# Minibinder mutants against a Flavobacterium recombinase domain-containing protein

The target is a recombinase domain-containing protein from Flavobacterium.

Target sequence: MITARQRNKMKKVFKTGYSKDVQKLLAEKAIWNKKGMPFSNSYITHVFNGRNTNNDIEEAIIELYQKRLYEETKITLRRKEIFGKKQKTDRIRKN

Starting binder: QQQREEEEAARVYAEFLRQNAPDDPEYADPRNALRLYRLQRRGYRRIRDEGLSEEEKLRKYPDFYRNYLRFRRFLKKKLKKKKQ

Predicted structure:
Amino acid sequence: MITARQRNKMKKVFKTGYSKDVQKLLAEKAIWNKKGMPFSNSYITHVFNGRNTNNDIEEAIIELYQKRLYEETKITLRRKEIFGKKQKTDRIRKN
Amino acid sequence: QQQREEEEAARVYAEFLRQNAPDDPEYADPRNALRLYRLQRRGYRRIRDEGLSEEEKLRKYPDFYRNYLRFRRFLKKKLKKKKQ
């Protein structure tokens, strides 16, 4: 289930019409409702708002969020490169 | 020309959804027809790209593929009636 905290974070990245992008992602994964049709925008929105639970839709929403976050924040990629340079100071042996 | 044919198929798909789909107003709204039709086509191409036989499609994707075949029959019937 999508929590209120997760939803608030995703709202900062999602724009109007995000549920249509979720529909496309689900279609690309060959994920359909029991009637063999796309999940509706309203049903996807209900899952996002925590009114319904659907693992496939929840994973698709989170995947879309990750894609949008990556596209919006190249700083995250840059910090990953900087952090990778620093990793050698950690002398933790495998426990 | 391809766009006109796609738009006509999308209108038939919306009619199909109204007759076979239930309570969600998204399926009843003809303004969504082209988008919903394109979602069905995207799903079909995804399954087709797996190189499955007809029997394998029905076994792996029974809900989608059975409904897809129903739509194809409905579409052929509508196109045949247009010829008359």
């Amino acid at each position: 289930m999508i929590t209120a905290r997760q939803r608030n974070k995703m709202k900062k990245v999602f724009k109007t019409g995000y549920s249509k992008d979720v529909q496309k992602l689900l279609a690309e994964k060959a994920i359909w409702n029991k009637k063999g049709m796309p999940f509706s925008n309203s049903y996807i929105t209900h899952v996002f708002n925590g009114r319904n639970t659907n693992n496939d839709i929840e994973e698709a929403i989170i995947e879309l969020y990750q894609k949008r976050l990556y596209e919006e924040t190249k700083i995250t990629l840059r910090r990953k490169e900087i952090f990778g340079k620093k990793q050698k100071t950690d002398r933790i042996r495998k426990n | 020309q391809q766009q006109r044919e796609e738009e006509e198929a999308a209108r038939v798909y919306a009619e199909f959804l109204r007759q076979n789909a239930p309570d969600d107003p998204e399926y009843a709204d003809p303004r969504n027809a082209l988008r919903l039709y394109r979602l069905q086509r995207r799903g079909y191409r995804r399954i087709r790209d797996e190189g499955l036989s007809e029997e394998e499609k029905l076994r792996k994707y029974p809900d989608f593929y059975r409904n897809y075949l129903r739509f194809r029959r409905f579409l052929k019937k509508k196109l045949k009636k247009k010829k008359q």

All structures and binding outcomes here are computed predictions, not measurements.

## Helix 2 and the flanking contacts

L39R: a far worse binder, by prediction. In the parent sequence, this helix 2 leucine lies against target Q23, K24 and P38. The mutant cannot be placed reliably on the target, so I can only infer that a long, positive side chain fits poorly beside that lysine.

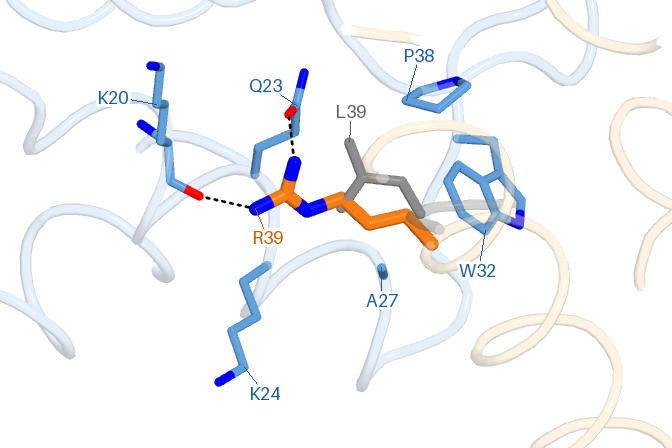
L39R among target Q23, K24 and P38, with the old side chain gray, the new one orange and target residues blue. Each close-up shows one of several predicted models, with close polar atoms joined by dashes; the text goes by what most predictions agree on, which may be fewer bonds.

Should L17M, P22S, Y27M and N67E be adopted, the target is expected to be held more weakly. Binder position 17, in helix 1, still meets target M37, and loop position 22 stays unengaged. Loop residue 27 trades its hydrogen bond to the target P38 backbone for packing, while residue 67 in helix 4 loosens against target G36. Either loss could matter.

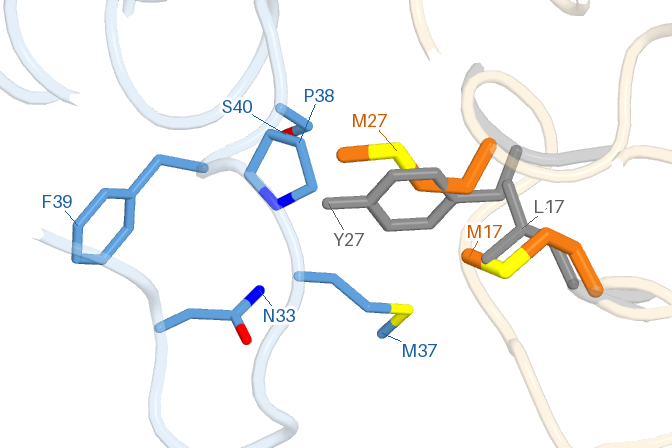
Y27M and L17M near target M37, P38 and S40.

Here's my read on Y27V, R42S, D63T and F64V: probably a loss in predicted affinity. The binder gives up its hydrogen bond to target P38 and its salt bridge from helix 2 to target E28. In helix 4, threonine shifts to target K35 and G36, and valine still reaches target W32. No single mutation can be blamed.

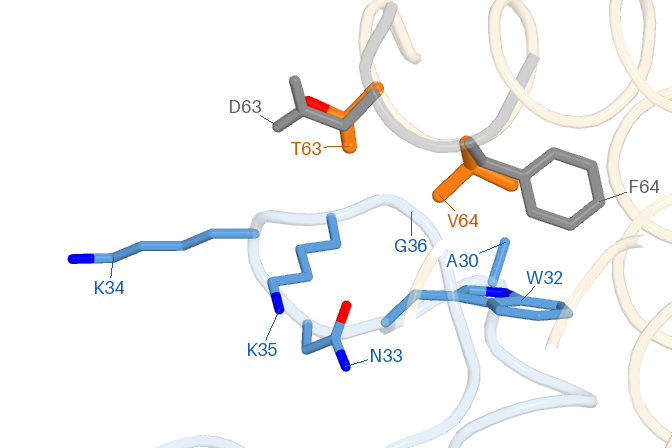
D63T and F64V beside target W32, K34, K35 and G36.

I47V: a better binder in the model, and the new parent sequence. The helix 2 isoleucine has no lasting target contact, and valine only grazes target A30. Neighbouring binder R46 now leans on target K29, but the contacts do not really explain the gain.

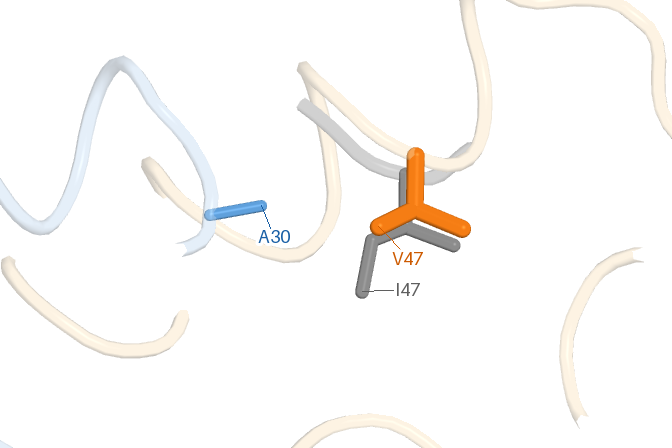
I47V near target A30.

Should E26N and G43S be adopted, the predicted hold on the target tightens, so both are carried forward. The loop asparagine loses glutamate's hydrogen bonds to target Q23 and N41, retaining contact with target S40. In helix 2, where glycine hardly reaches the target, serine sits against target A30 and W32 and hydrogen-bonds to both W32 and the A27 backbone. That looks favorable, though this mutant cannot separate the two mutations.

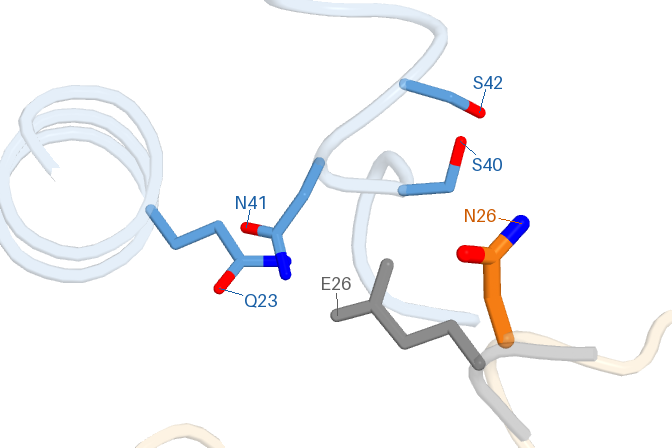
E26N near target Q23, S40 and N41.

My read on R42I: probably no real difference in computed affinity. Isoleucine forfeits the salt bridge to target E28 but lies along target K24, A27 and E28. Packing, or relief from like charge near that lysine, may compensate. The parent sequence keeps arginine.

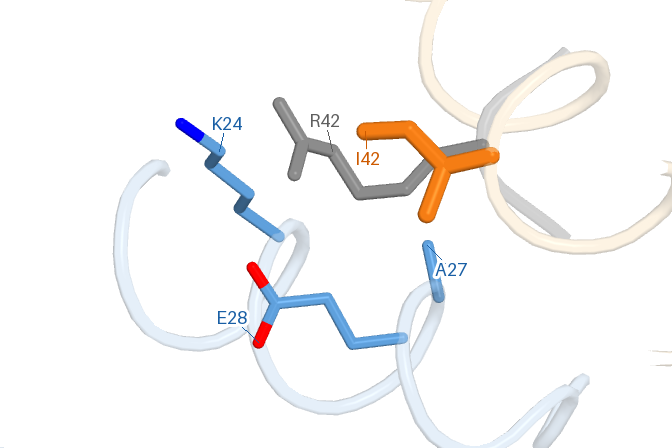
R42I against target K24, A27 and E28.

## The binder's first loop and the surrounding helices

Y27F: no predicted change in binding, and tyrosine stays. The ring still rests on target M37 and P38, so the hydroxyl's hydrogen bond to the P38 backbone appears dispensable.

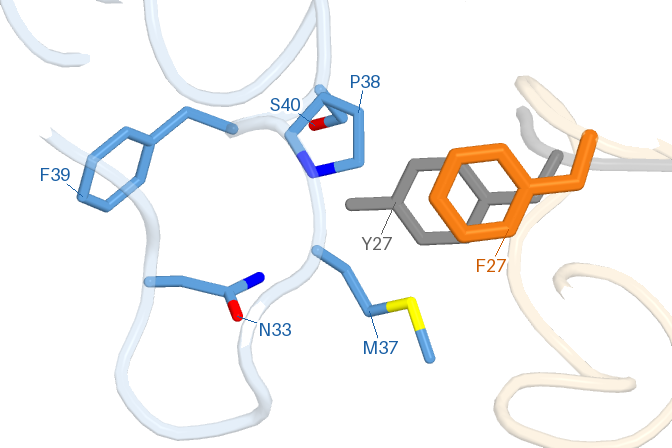
Y27F beside target M37 and P38.

Should N26E, Y27M, D63V and F64I be adopted, the modelled grip weakens. Glutamate restores the hydrogen bonds to target Q23 and N41, while methionine loses target M37 and the P38 backbone bond. Valine touches target K34 and K35, and isoleucine target A30 and W32. Removing two aromatic rings may be the cost, but neither is isolated here.

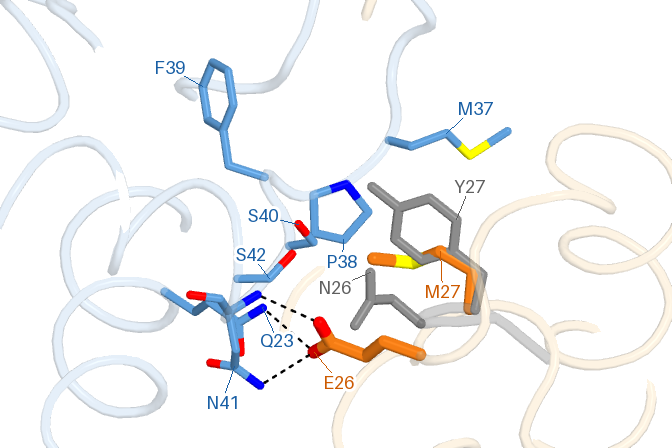
N26E and Y27M near target Q23, M37, P38 and N41.

Here's my read on N20V with R46D: probably a large loss in predicted affinity. Binder position 20, in helix 1, touches target M37 either way. In helix 2, aspartate loses arginine's hydrogen bond to the target E28 backbone, and binder Y27 slips off target P38. An acid near target E28 may be repelled, although the valine could also contribute.

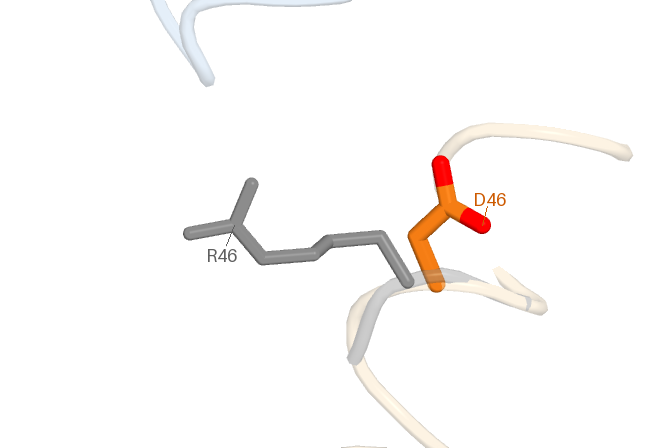
R46D, with the old binder laid onto the new pose and no target residue close enough to draw.

Y13F, A21L, S43I and D63N: a worse binder, as computed. Phenylalanine in helix 1 loses a marginal contact, the loop leucine reaches target K35 and M37, and asparagine bonds to the target W32 backbone. Isoleucine, however, cannot make serine's hydrogen bonds to target A27 and W32, and binder Y27 leaves target P38. These losses plausibly outweigh the additions.

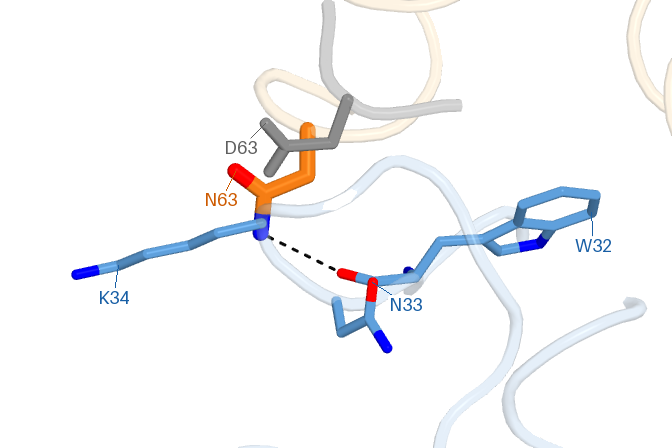
D63N beside target W32, N33 and K34.

Should R4E, N26D, R35T and S43G be adopted, the target is predicted to be held far more weakly. Binder position 4, in helix 1, stays out of contact, and aspartate gains hydrogen bonds at target N41 and S42. But helix 2 loses the bond from R35 to target Q23 and those from S43 to target A27 and W32. A better-connected loop apparently cannot make up the difference.

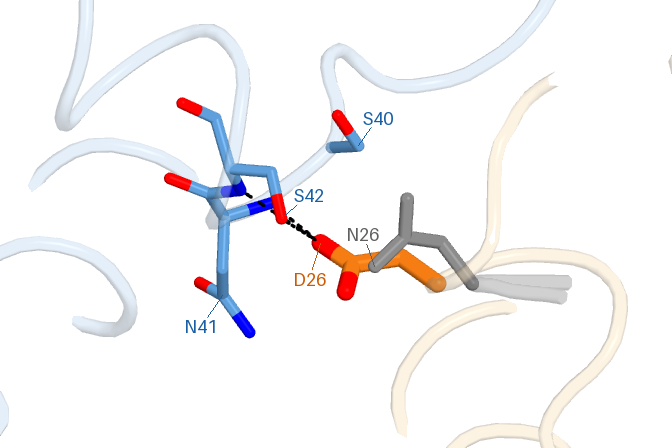
N26D against target S40, N41 and S42.

## Around target W32

My read on F64M: probably a large drop in modelled affinity. Methionine still reaches target W32 from helix 4, and the only contact lost is between binder R42 and target A27, which hardly explains so much. I suspect a flat, rigid ring supports the tryptophan in a way a flexible chain cannot. That also fits the weaker mutants carrying valine or isoleucine here.

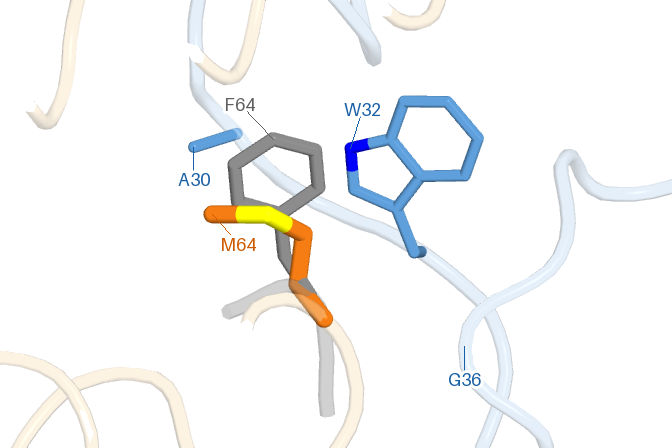
F64M near target A30, W32 and G36.

Q40N: a worse binder by prediction. This helix 2 position touches target W32 with either amide. Asparagine is one methylene shorter and presumably covers the ring less well.

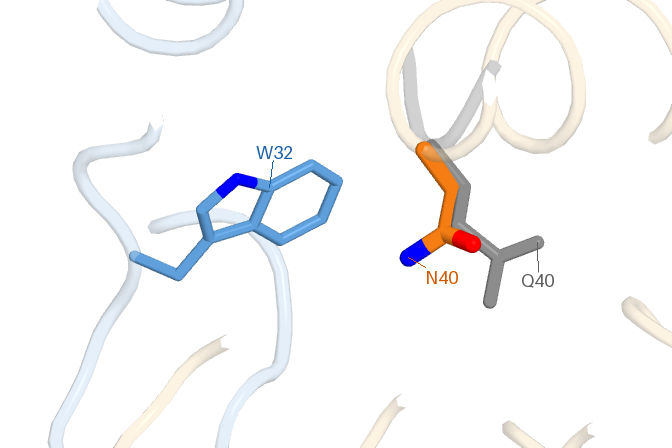
Q40N beside target W32.

Should Q40E be adopted, the target is expected to be held about equally tightly. Glutamate preserves glutamine's length and its contact with target W32, suggesting that shape matters more than charge here. The parent sequence is unchanged.

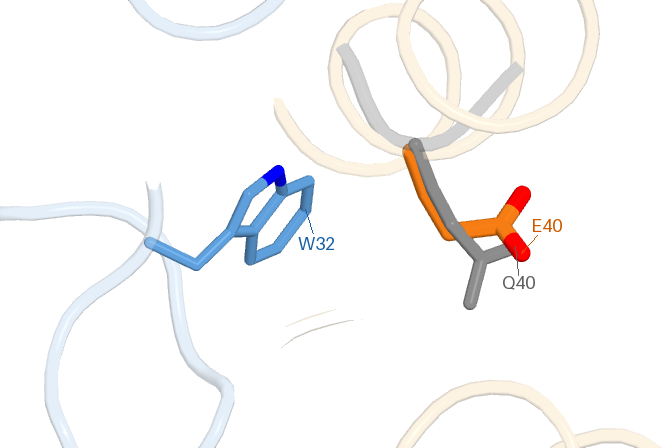
Q40E beside target W32.

## Along the target's helix and adjoining loop

Here's my read on R35T: probably a loss in computed affinity. Arginine lies along target K20 and hydrogen-bonds to target Q23, whereas threonine reaches neither. Those contacts seem worth the price of placing two positive charges close together.

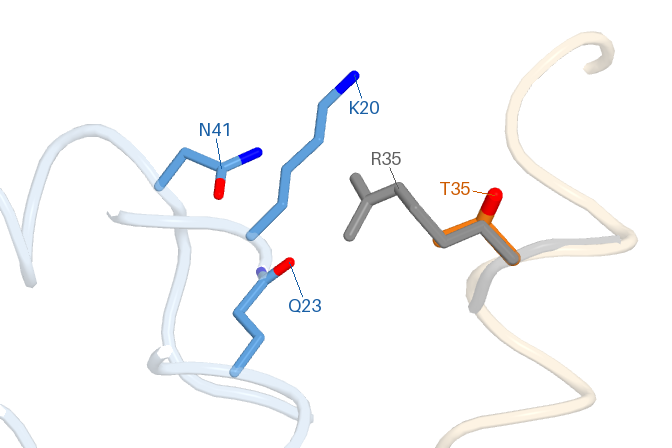
R35T near target K20, Q23 and N41.

S43A: a far worse binder in the model. Alanine still fits against target A30 and W32, but the hydrogen bonds to W32 and the A27 backbone disappear. Since only the hydroxyl is removed, those bonds are the likely reason, consistent with the poorer mutants carrying glycine or isoleucine here.

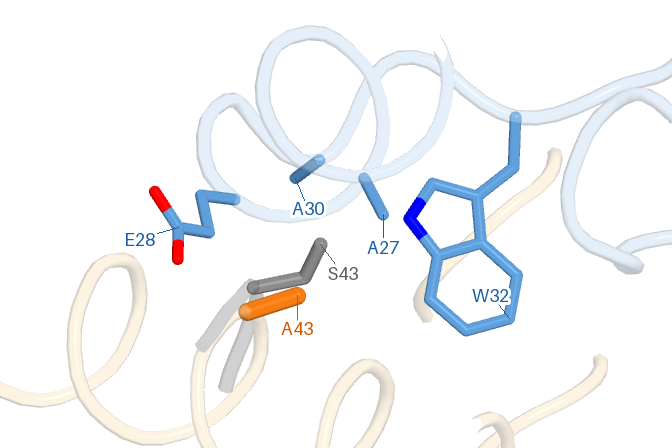
S43A among target A27, A30 and W32.

Should R46A be adopted, the predicted hold stays about the same, so arginine remains. Alanine merely brushes target E28, losing the backbone hydrogen bond at little cost. The earlier N20V and R46D result therefore probably reflects the added acid, the valine or both, more than the missing arginine.

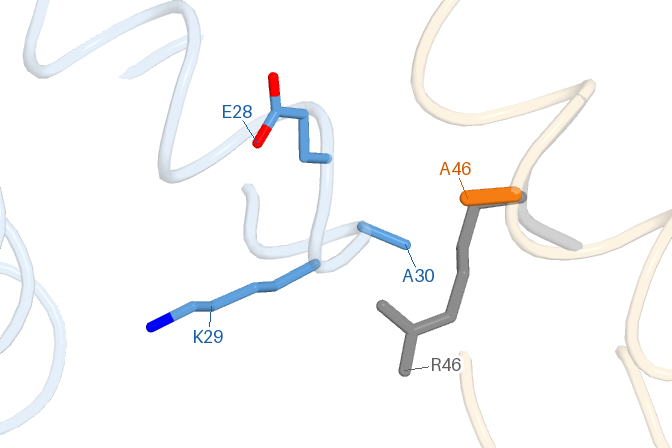
R46A near target E28, K29 and A30.

My read on N26E, A28Y, Q40L and D63E: probably a gain in predicted affinity, and all four are kept. Binder E26 recovers its hydrogen bonds to target Q23 and N41, while Y28 in the same loop makes no stable contact. Leucine offers target W32 a nonpolar surface, and binder E63 extends to that tryptophan while retaining target N33 and K34. Fuller enclosure of the ring is an attractive explanation, but no one mutation can take the credit.

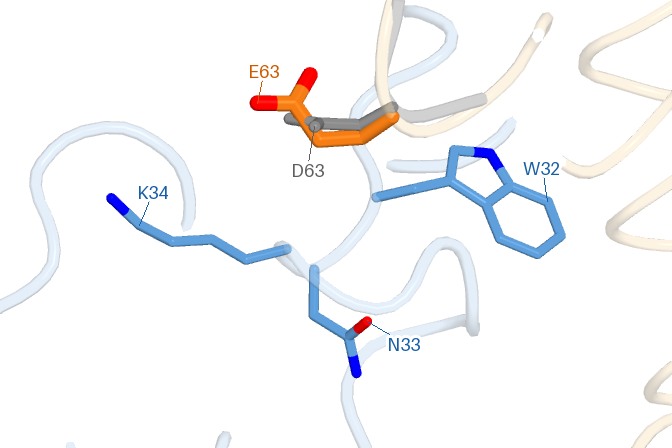
D63E beside target W32, N33 and K34.

## The whole interface

The best design carries I47V, G43S, A28Y, Q40L and D63E, with position 26 back at its starting glutamate. It is predicted to bind far better than the start, with a confidently modelled interface.

Final binder: QQQREEEEAARVYAEFLRQNAPDDPEYYDPRNALRLYRLLRRSYRRVRDEGLSEEEKLRKYPEFYRNYLRFRRFLKKKLKKKKQ

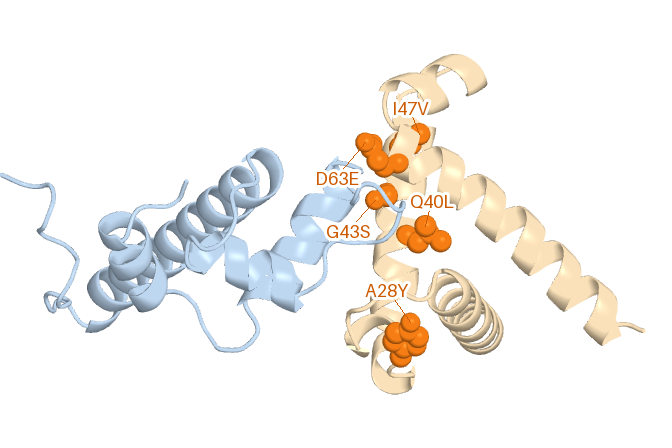
The final complex, with the target pale blue, the binder pale orange and side chains that differ from the start as orange spheres.

Above all, the predictions favor a binder built around target W32. They call for serine at binder position 43, bonding to that tryptophan and the target A27 backbone, and phenylalanine at 64. Binder position 40 accepts glutamine or glutamate and carries leucine in the best design. Along the target's helix, they favor leucine at binder position 39 and arginine at 35, reaching target Q23.

Elsewhere there is more freedom. Tyrosine or phenylalanine at binder position 27 covers target M37 and P38, while binder position 42 tolerates isoleucine and 46 alanine. Glutamates at binder positions 26 and 63 are supported only in combination, and valine is favored over isoleucine at 47 without a clear structural reason.

The predictions argue against removing the hydroxyl at binder position 43, replacing the ring at 64, putting arginine at 39, shortening 35 to threonine or 40 to asparagine, and pairing aspartate at 46 with valine at 20.